Nanobody changes against an RNA polymerase sigma-70 region 2 domain-containing protein from Sphingobacteriia

Target sequence: MKEFEKYTDGEVIQKVVKGETKLFEIIIRRYNPFLYKIGRSYNYKHEDTQDLMQDTFIDVFIGLPKFENRSTLKTWIIKIMLNNCYKMQQKWSAKV

Starting nanobody, numbered sequentially rather than by an antibody scheme: EVQLQASGGGFVQPGGSLRLSCAASGATFSRSYMGWFRQAPGKEREFVSAISGSISGNHYYADSVKGRFTISRDNSKNTVYLQMNSLRAEDTATYYCAWAPRGTFLALFSYWGQGTQVTVSS

Predicted structure:
């Protein structure tokens, strides 16, 4: 078992915010499958789904120091992914 | 091997402007991510801005620079730019250019060029 897989989300957040930015990979590995399912549920192609997932993780990384624990990290990440998927869908369907 | 060359730093008075550039070589730039980080003396490295090479084309900014800094890229020259306006003393730092291939934004934290110094002082 890889050692970093035993860290809680909270422990990873603390370490990443303190500068151990490579440990953010743990969050990516944990939540990739959930985000992929969301992107596919919007009928985005594989490649576009992967791009939206990476955009989502950039948003998460930027926001991590200000994460207020008002929800679980999972809920917060999924909310960002849903918003990114919705915004892209609105761009493509804005034409009548 | 990716090679990153950042330039455009210098000394400027508060309220002034600077434009940083970073040319990348040895990399596939289509759909790649490029960005800027900075580090002031005694502080941790800080995210400044990033530009997605994905179909979204998103621009990302730290709250501290939003509205004052603009990131852009020129794919024909494999170059990313950071236009810094309304500079403040707290913007004083070494600025690092970063690159990551498509699908691996974490590489932005591993592939940094040499920094360019920006000093904002009266």
């Amino acid at each position: 078992m890889k050692e970093f897989e035993k860290y809680t989300d909270g422990e990873v957040i603390q370490k990443v915010v303190k500068g151990e930015t490579k440990l953010f990979e743990i969050i990516i590995r944990r939540y990739n499958p959930f985000l992929y399912k969301i992107g596919r549920s919007y009928n985005y192609k594989h490649e576009d789904t992967q791009d939206l997932m990476q955009d989502t993780f950039i948003d998460v990384f930027i926001g991590l120091p200000k994460f207020e624990n008002r929800s679980t990290l999972k809920t917060w990440i999924i909310k960002i992914m849903l918003n990114n998927c919705y915004k892209m869908q609105q761009k493509w369907s804005a034409k009548v | 091997e990716v090679q990153l060359q950042a330039s455009g730093g210098g000394f400027v008075q508060p309220g002034g402007s600077l434009r940083l550039s970073c040319a990348a070589s040895g990399a596939t730039f289509s759909r790649s991510y490029m960005g800027w980080f900075r580090q002031a003396p005694g502080k941790e490295r800080e995210f400044v801005s990033a530009i997605s090479g994905s179909i979204s084309g998103n621009h990302y900014y730290a709250d501290s620079v939003k509205g004052r800094f603009t990131i852009s890229r020129d794919n024909s020259k494999n170059t990313v730019y950071l236009q810094m306006n309304s500079l403040r003393a707290e913007d004083t730092a070494t600025y690092y250019c970063a690159w990551a291939p498509r699908g691996t934004f974490l590489a932005l934290f591993s592939y940094w060029g040499q920094g360019t110094q920006v000093t904002v002082s009266s």

All structures and binding outcomes here are computed predictions, not assay results.

The first trial is Leu106Ile in the binder's CDR3, where the leucine rests against the target's Phe24, Glu25 and Ile28. The predicted effect on binding is favorable, so this becomes the parent sequence. Ile106 only grazes target Gln54 and Ile58, but binder Arg102 gains a salt bridge to Asp48 and Ala107 reaches Phe61. The benefit probably comes from the loop resettling.

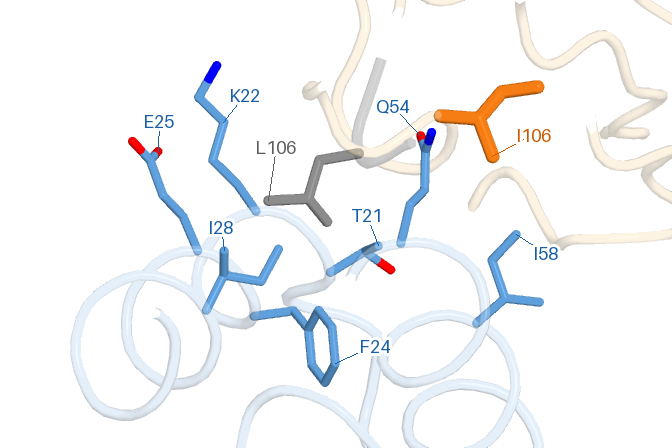
Leu106Ile near target Phe24, Glu25, Ile28, Gln54 and Ile58, with the old side chain gray, the new one orange and target residues blue. The close-ups each come from a single predicted structure, whose polar contacts are dashed; the text counts only contacts that most of the models share.

Next is Thr104Ser + Phe105Asn + Ser110Ala. Thr104's backbone hydrogen-bonds to target Gln54, Phe105 covers the hydrophobic patch of Phe24, Ile28, Phe57, Ile58 and Phe61, and Ser110 has no lasting contact. Following these changes, the binder is predicted to bind more tightly, and all three are kept. The backbones of binder Asn105 and of Pro101 and Gly103 bond to target Asn32 and Gln54 respectively, and Leu108 now occupies the patch. A rearranged CDR3 may explain the gain.

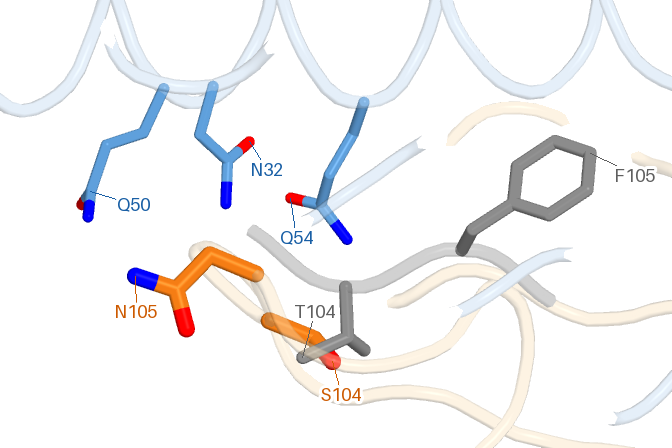
Phe105Asn and Thr104Ser near target Asn32, Gln50 and Gln54, with the old binder overlaid on the new pose.

Ile55Ala shortens a CDR2 side chain that leans on target Met88. In the model, the binder is about as sticky as before, and the parent sequence stays. Alanine hardly reaches Met88, suggesting that this contact contributes little.

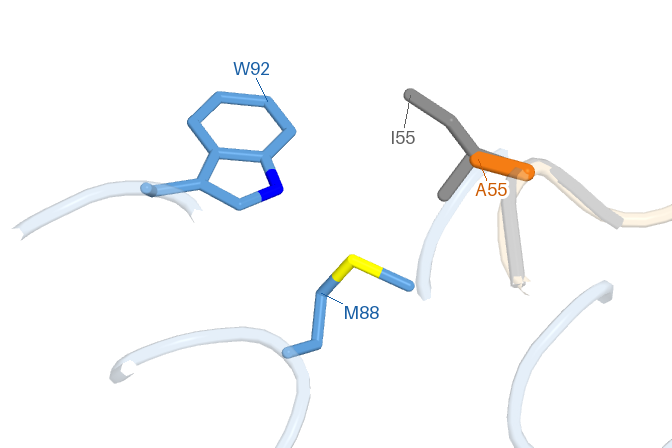
Ile55Ala beside target Met88 and Trp92.

In Arg31Ile + Arg102Glu + Gly103Asn, both arginines start out salt-bridged to target Asp51, Arg102 also to Asp48, and Gly103's backbone bonds to Gln54. The computed effect is strongly unfavorable. None of the new residues holds a contact. Removing positive charges and bringing a glutamate toward acidic Glu47, Asp48 and Asp51 is the likely problem.

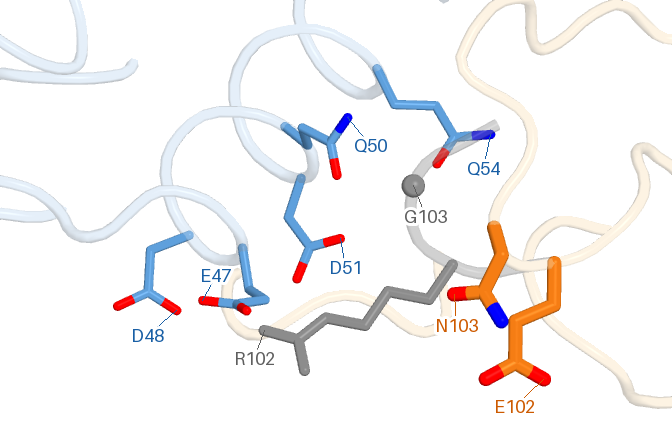
Arg102Glu and Gly103Asn near target Glu47, Asp48, Asp51 and Gln54.

Arg31Ser + Arg102Lys + Gly103Leu replaces the same salt-bridging arginines and Gln54-bonded glycine. With these changes, the binder is expected to bind less tightly. Lys102 keeps a bridge to target Asp51 and Leu103 meets Gln50, but the Asp48 bridge goes, as do the bonds from binder Ser52 and Ser54 to Asp55. Retaining a positive charge may be why the drop is smaller.

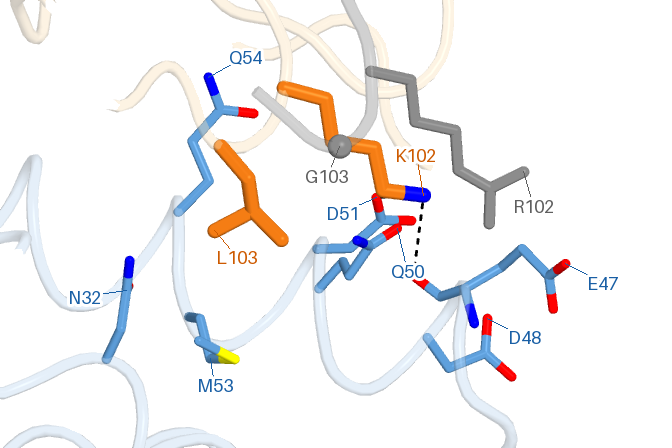
Arg102Lys and Gly103Leu near target Glu47, Asp48, Gln50, Asp51 and Gln54.

Ser104Gly removes a CDR3 side chain that only brushes target Gln54. This makes the modelled binder less sticky. Glycine brushes Gln54 too, so the contacts offer no explanation, though added loop flexibility is a possibility.

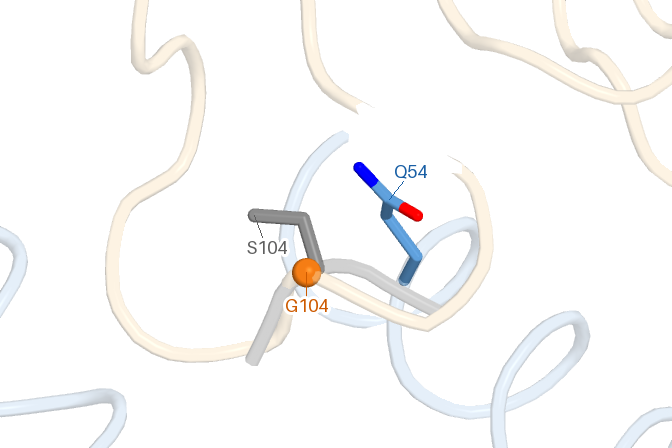
Ser104Gly beside target Gln54.

Leu108Ile alters the CDR3 residue covering the target's Phe24, Ile28, Phe57, Ile58 and Phe61. The prediction is strongly unfavorable for binding. Isoleucine keeps only Phe24 and Phe61, and binder Ala107 loses Glu25. The two side chains are equally large, so shape probably matters: branching next to the backbone seems to spoil the fit.

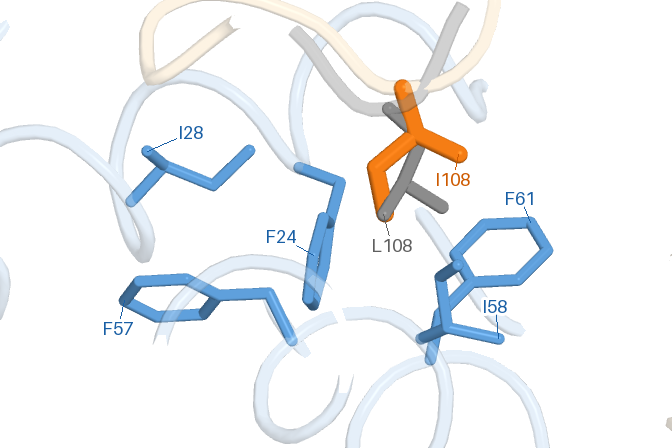
Leu108Ile against target Phe24, Ile28, Phe57, Ile58 and Phe61.

Ser54Asp replaces a CDR2 serine that touches target Asp51 and hydrogen-bonds to Asp55. After this change, the binder is predicted to bind far less tightly. Asp54 makes no lasting contact, and binder Ser52 also loses its bond to Asp55. The new carboxylate cannot donate the serine's hydrogen bond and is probably repelled by the target's aspartates.

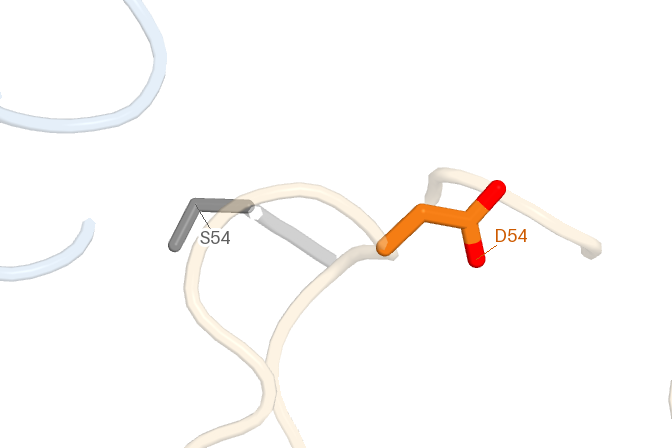
Ser54Asp with the old binder overlaid on the new pose and no target residue close enough to draw.

The next trial is Ile55Phe + Pro101Thr + Leu108Val. Ile55 touches target Met88, Pro101's backbone bonds to Gln54, and Leu108 fills the hydrophobic patch. The modelled binder comes out much less sticky. Phe55 still meets Met88, but Thr101 loses the bond, Val108 reaches only Phe24 and Ile28, and the CDR2 serines release Asp55. Valine is a plausible culprit, being branched like isoleucine and shorter, though it is not tested alone.

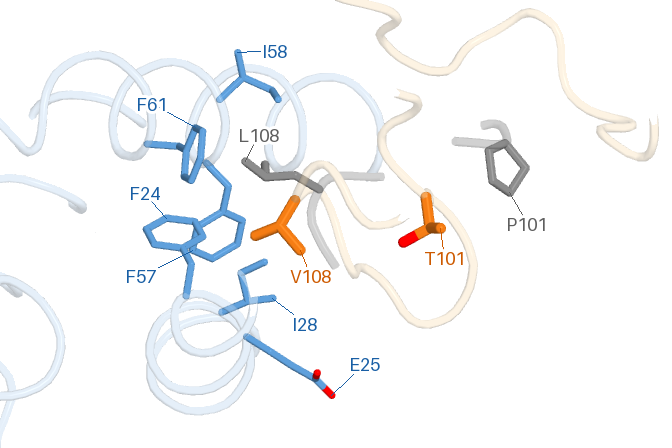
Leu108Val and Pro101Thr, shown with target Phe24, Ile28, Phe57, Ile58 and Phe61.

Ser52Asp changes another CDR2 hydrogen-bond donor to target Asp55. Its predicted effect is strongly unfavorable. Asp52 puts a negative charge close to Asp55, and binder Tyr33 loses its bond to the Asp51 backbone. New bonds from binder Tyr60 and Arg102 apparently cannot offset the repulsion.

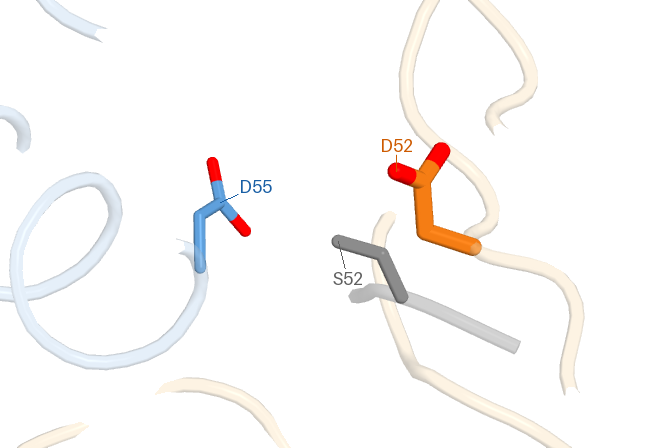
Ser52Asp beside target Asp55.

In Ser54Met + Gly103Tyr + Ile106Tyr, the outgoing serine and glycine bond to target Asp55 and Gln54 respectively, while the isoleucine skims Glu25, Ile28 and Arg29. Following these changes, weaker binding is expected. Met54 lies against Asp51 and Gln54, Tyr103 against Gln50, and Tyr106 against Arg29. However, binder positions 52, 54 and 56 all stop bonding to Asp55, which probably outweighs the added packing.

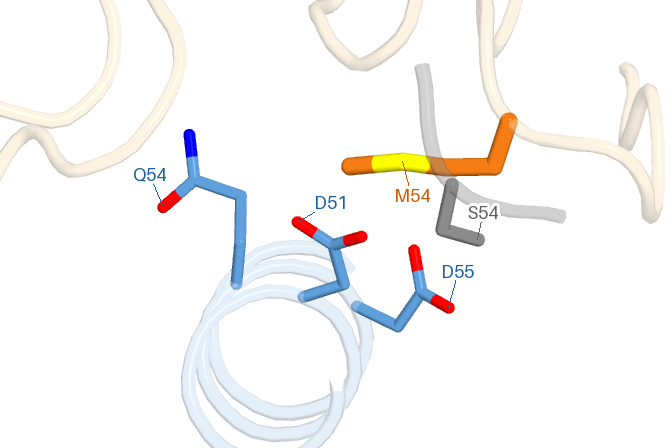
Ser54Met near target Asp51, Gln54 and Asp55.

Then comes Ser56Leu + Ala107Ile + Phe109Ser. Ser56 bonds to target Asp55, Ala107 touches Glu25, and Phe109 has no stable partner. The model makes this binder stickier, and it becomes the parent sequence. Leu56 nestles among target Leu52, Asn84, Lys87, Met88 and Lys91, Ile107 meets Phe61, and binder Tyr60 regains a bond to Asp55. Leu108 now lies against Thr21, Phe24, Glu25 and Ile28. Extra nonpolar burial, including against the lysines' carbon chains, probably helps, though the changes share the credit.

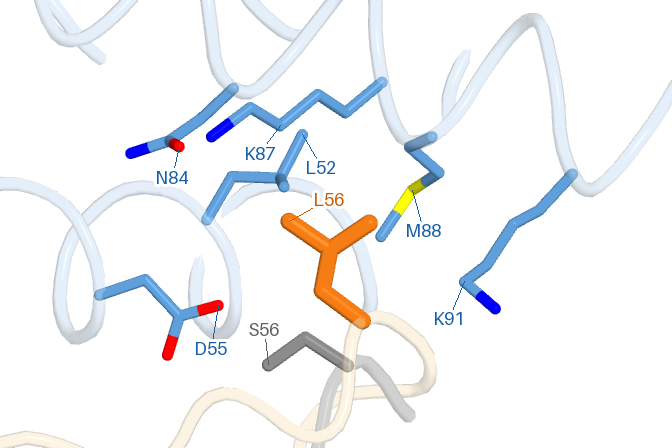
Ser56Leu among target Leu52, Asp55, Asn84, Lys87, Met88 and Lys91.

Tyr33His + Ser54Val + Ile107Val involves CDR1 as well. Tyr33 bonds to target Asp55 and the Asp51 backbone while touching Gln54 and Ile58, Ser54 bonds to Asp55, and Ile107 touches Phe61. The computed effect is unfavorable. His33 keeps Gln54 and Asp55, and Val107 reaches Phe24, Ile58 and Phe61, but Val54 loses contact and binder Ser52 releases Asp55. The thinner hydrogen-bond network may be responsible.

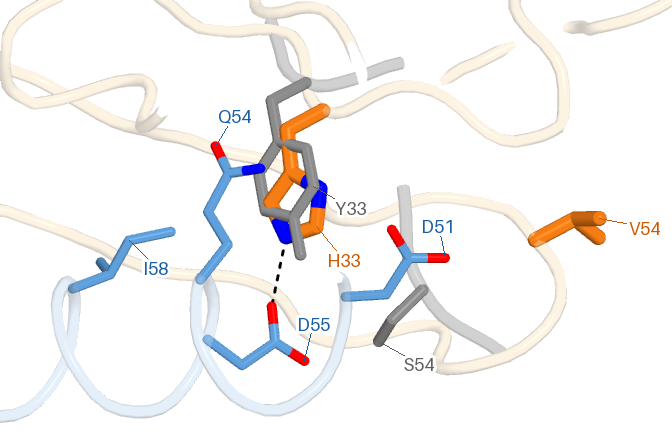
Tyr33His and Ser54Val near target Asp51, Gln54, Asp55 and Ile58.

Ile107Val on its own trims the residue resting on target Phe61. With it, the binder is predicted to bind less tightly. Valine touches both Phe24 and Phe61, yet binder Tyr60 loses its bond to Asp55. The local contacts do not explain the drop, but this change may also have contributed to the previous result.

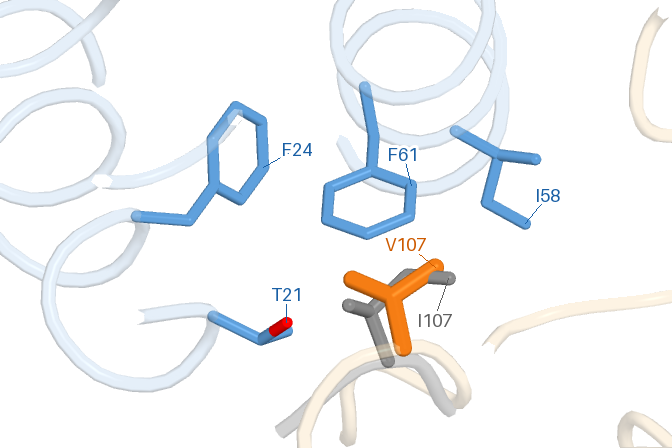
Ile107Val near target Thr21, Phe24, Ile58 and Phe61.

In Gly103Tyr + Asn105Lys + Leu108Ser, Gly103 starts out grazing target Gln50 and Gln54, Asn105 bonds to Gln54 and touches Ile28, and Leu108 covers Phe24 and its neighbors. The changes leave the modelled binder far less sticky. Tyr103 meets Glu47 and Gln50, Lys105 salt-bridges to Glu25, and Ser108 hydrogen-bonds to Glu25. These polar contacts seem a poor substitute for leucine's hydrophobic fit.

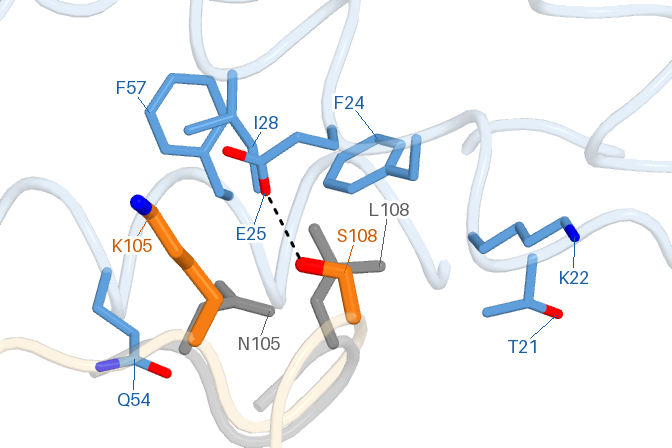
Leu108Ser and Asn105Lys near target Phe24, Glu25, Ile28 and Gln54.

Tyr33Asn + Ile55Phe + Ser104His replaces the tyrosine bonded to target Asp51 and Asp55, the isoleucine on Met88, and the serine skimming Gln54. The predicted effect is neutral, so the parent sequence stays. Asn33 loses contact and His104 still only skims Gln54, while Phe55 spreads across Met88, Lys91, Trp92 and Lys95. Gains and losses may cancel.

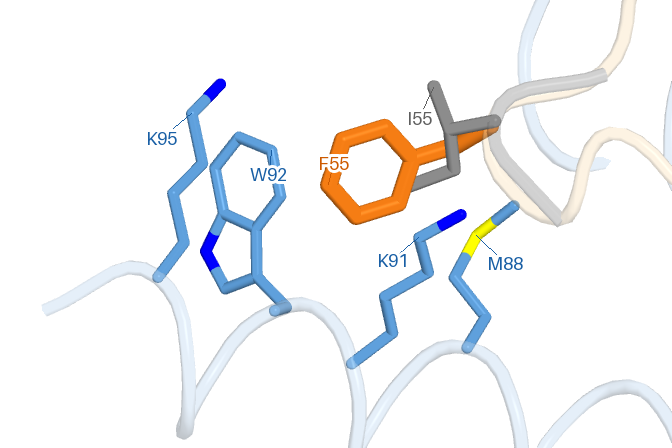
Ile55Phe against target Met88, Lys91, Trp92 and Lys95.

Ser54Tyr returns to the serine that touches target Asp51 and bonds to Asp55. Following this change, the binder is expected to bind less tightly. Tyrosine keeps Asp51, but neither it nor binder Ser52 bonds to Asp55. Every replacement at 54 disrupts both bonds, suggesting that the site needs a hydroxyl on a short side chain.

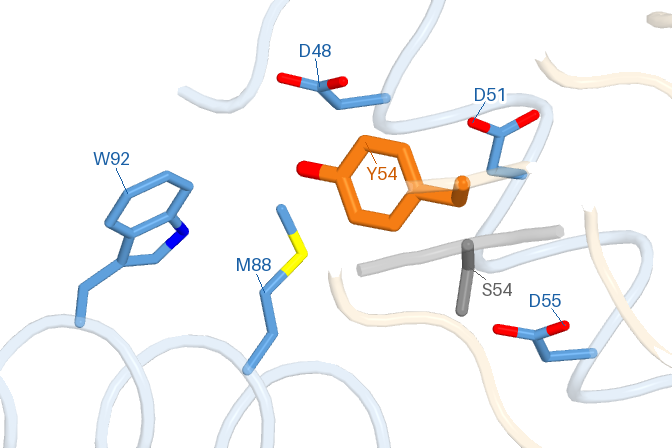
Ser54Tyr near target Asp48, Asp51, Asp55, Met88 and Trp92.

In Tyr33Trp + Ile55Gly + Ile106Tyr, the old residues contact the target's Asp51 to Ile58 stretch, Met88 and Ile58, respectively. The model finds the binder no more or less sticky, and the parent sequence stays. Trp33 covers Gln54, Asp55 and Ile58 without tyrosine's hydrogen bonds, Gly55's backbone bonds to Lys91, and Tyr106 grazes Ile58. These positions appear fairly tolerant, at least in combination.

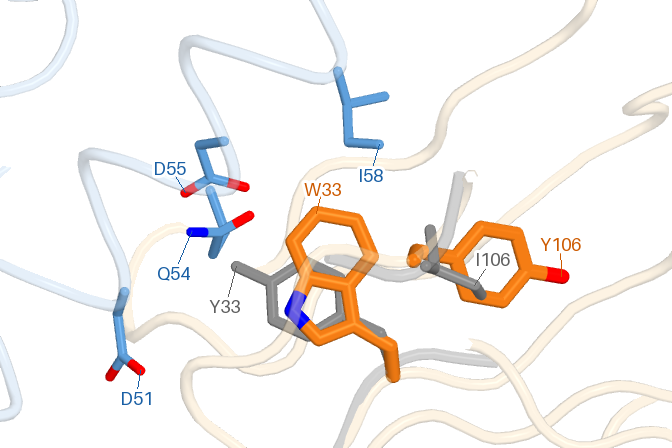
Tyr33Trp and Ile106Tyr near target Asp51, Gln54, Asp55 and Ile58.

The best design overall carries Ser56Leu + Thr104Ser + Phe105Asn + Leu106Ile + Ala107Ile + Phe109Ser + Ser110Ala. It is predicted to bind far better than the starting nanobody, with a confidently modelled interface.

Final sequence: EVQLQASGGGFVQPGGSLRLSCAASGATFSRSYMGWFRQAPGKEREFVSAISGSILGNHYYADSVKGRFTISRDNSKNTVYLQMNSLRAEDTATYYCAWAPRGSNIILSAYWGQGTQVTVSS

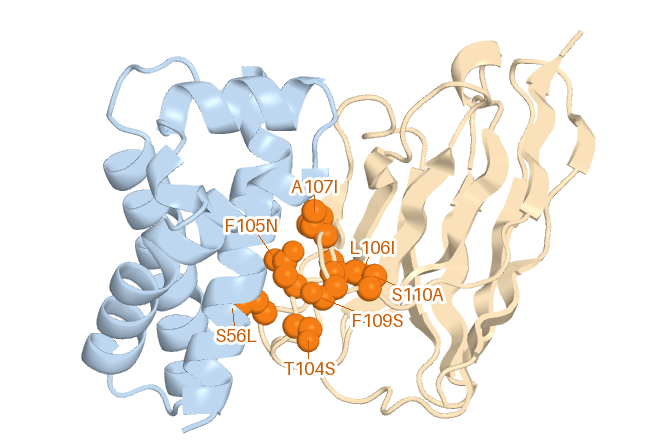
The whole final complex, with the target pale blue, the binder pale orange and side chains that differ from the start as orange spheres.

For this target, the predictions favor positive charge and small hydrogen-bond donors on its acidic face. Binder Arg31 and Arg102 pair with target Asp48 and Asp51, while Ser52 and Ser54 bond to Asp55, supported by Tyr33 and Tyr60. Avoid acidic residues here and larger side chains at 54.

On the target's hydrophobic surface, the predictions favor leucine at binder position 108 against Phe24 and Ile28, and isoleucine over valine at 107 against Phe61. The best design also uses Leu56 near target Leu52 and Met88, framework Phe47 against Phe61 and Ile62, and Asp63 paired with Lys66. Binder position 55 is forgiving. Avoid isoleucine, valine or serine at 108 and glycine at 104, and be cautious about replacing Gly103, since every combination that does so is predicted to bind worse.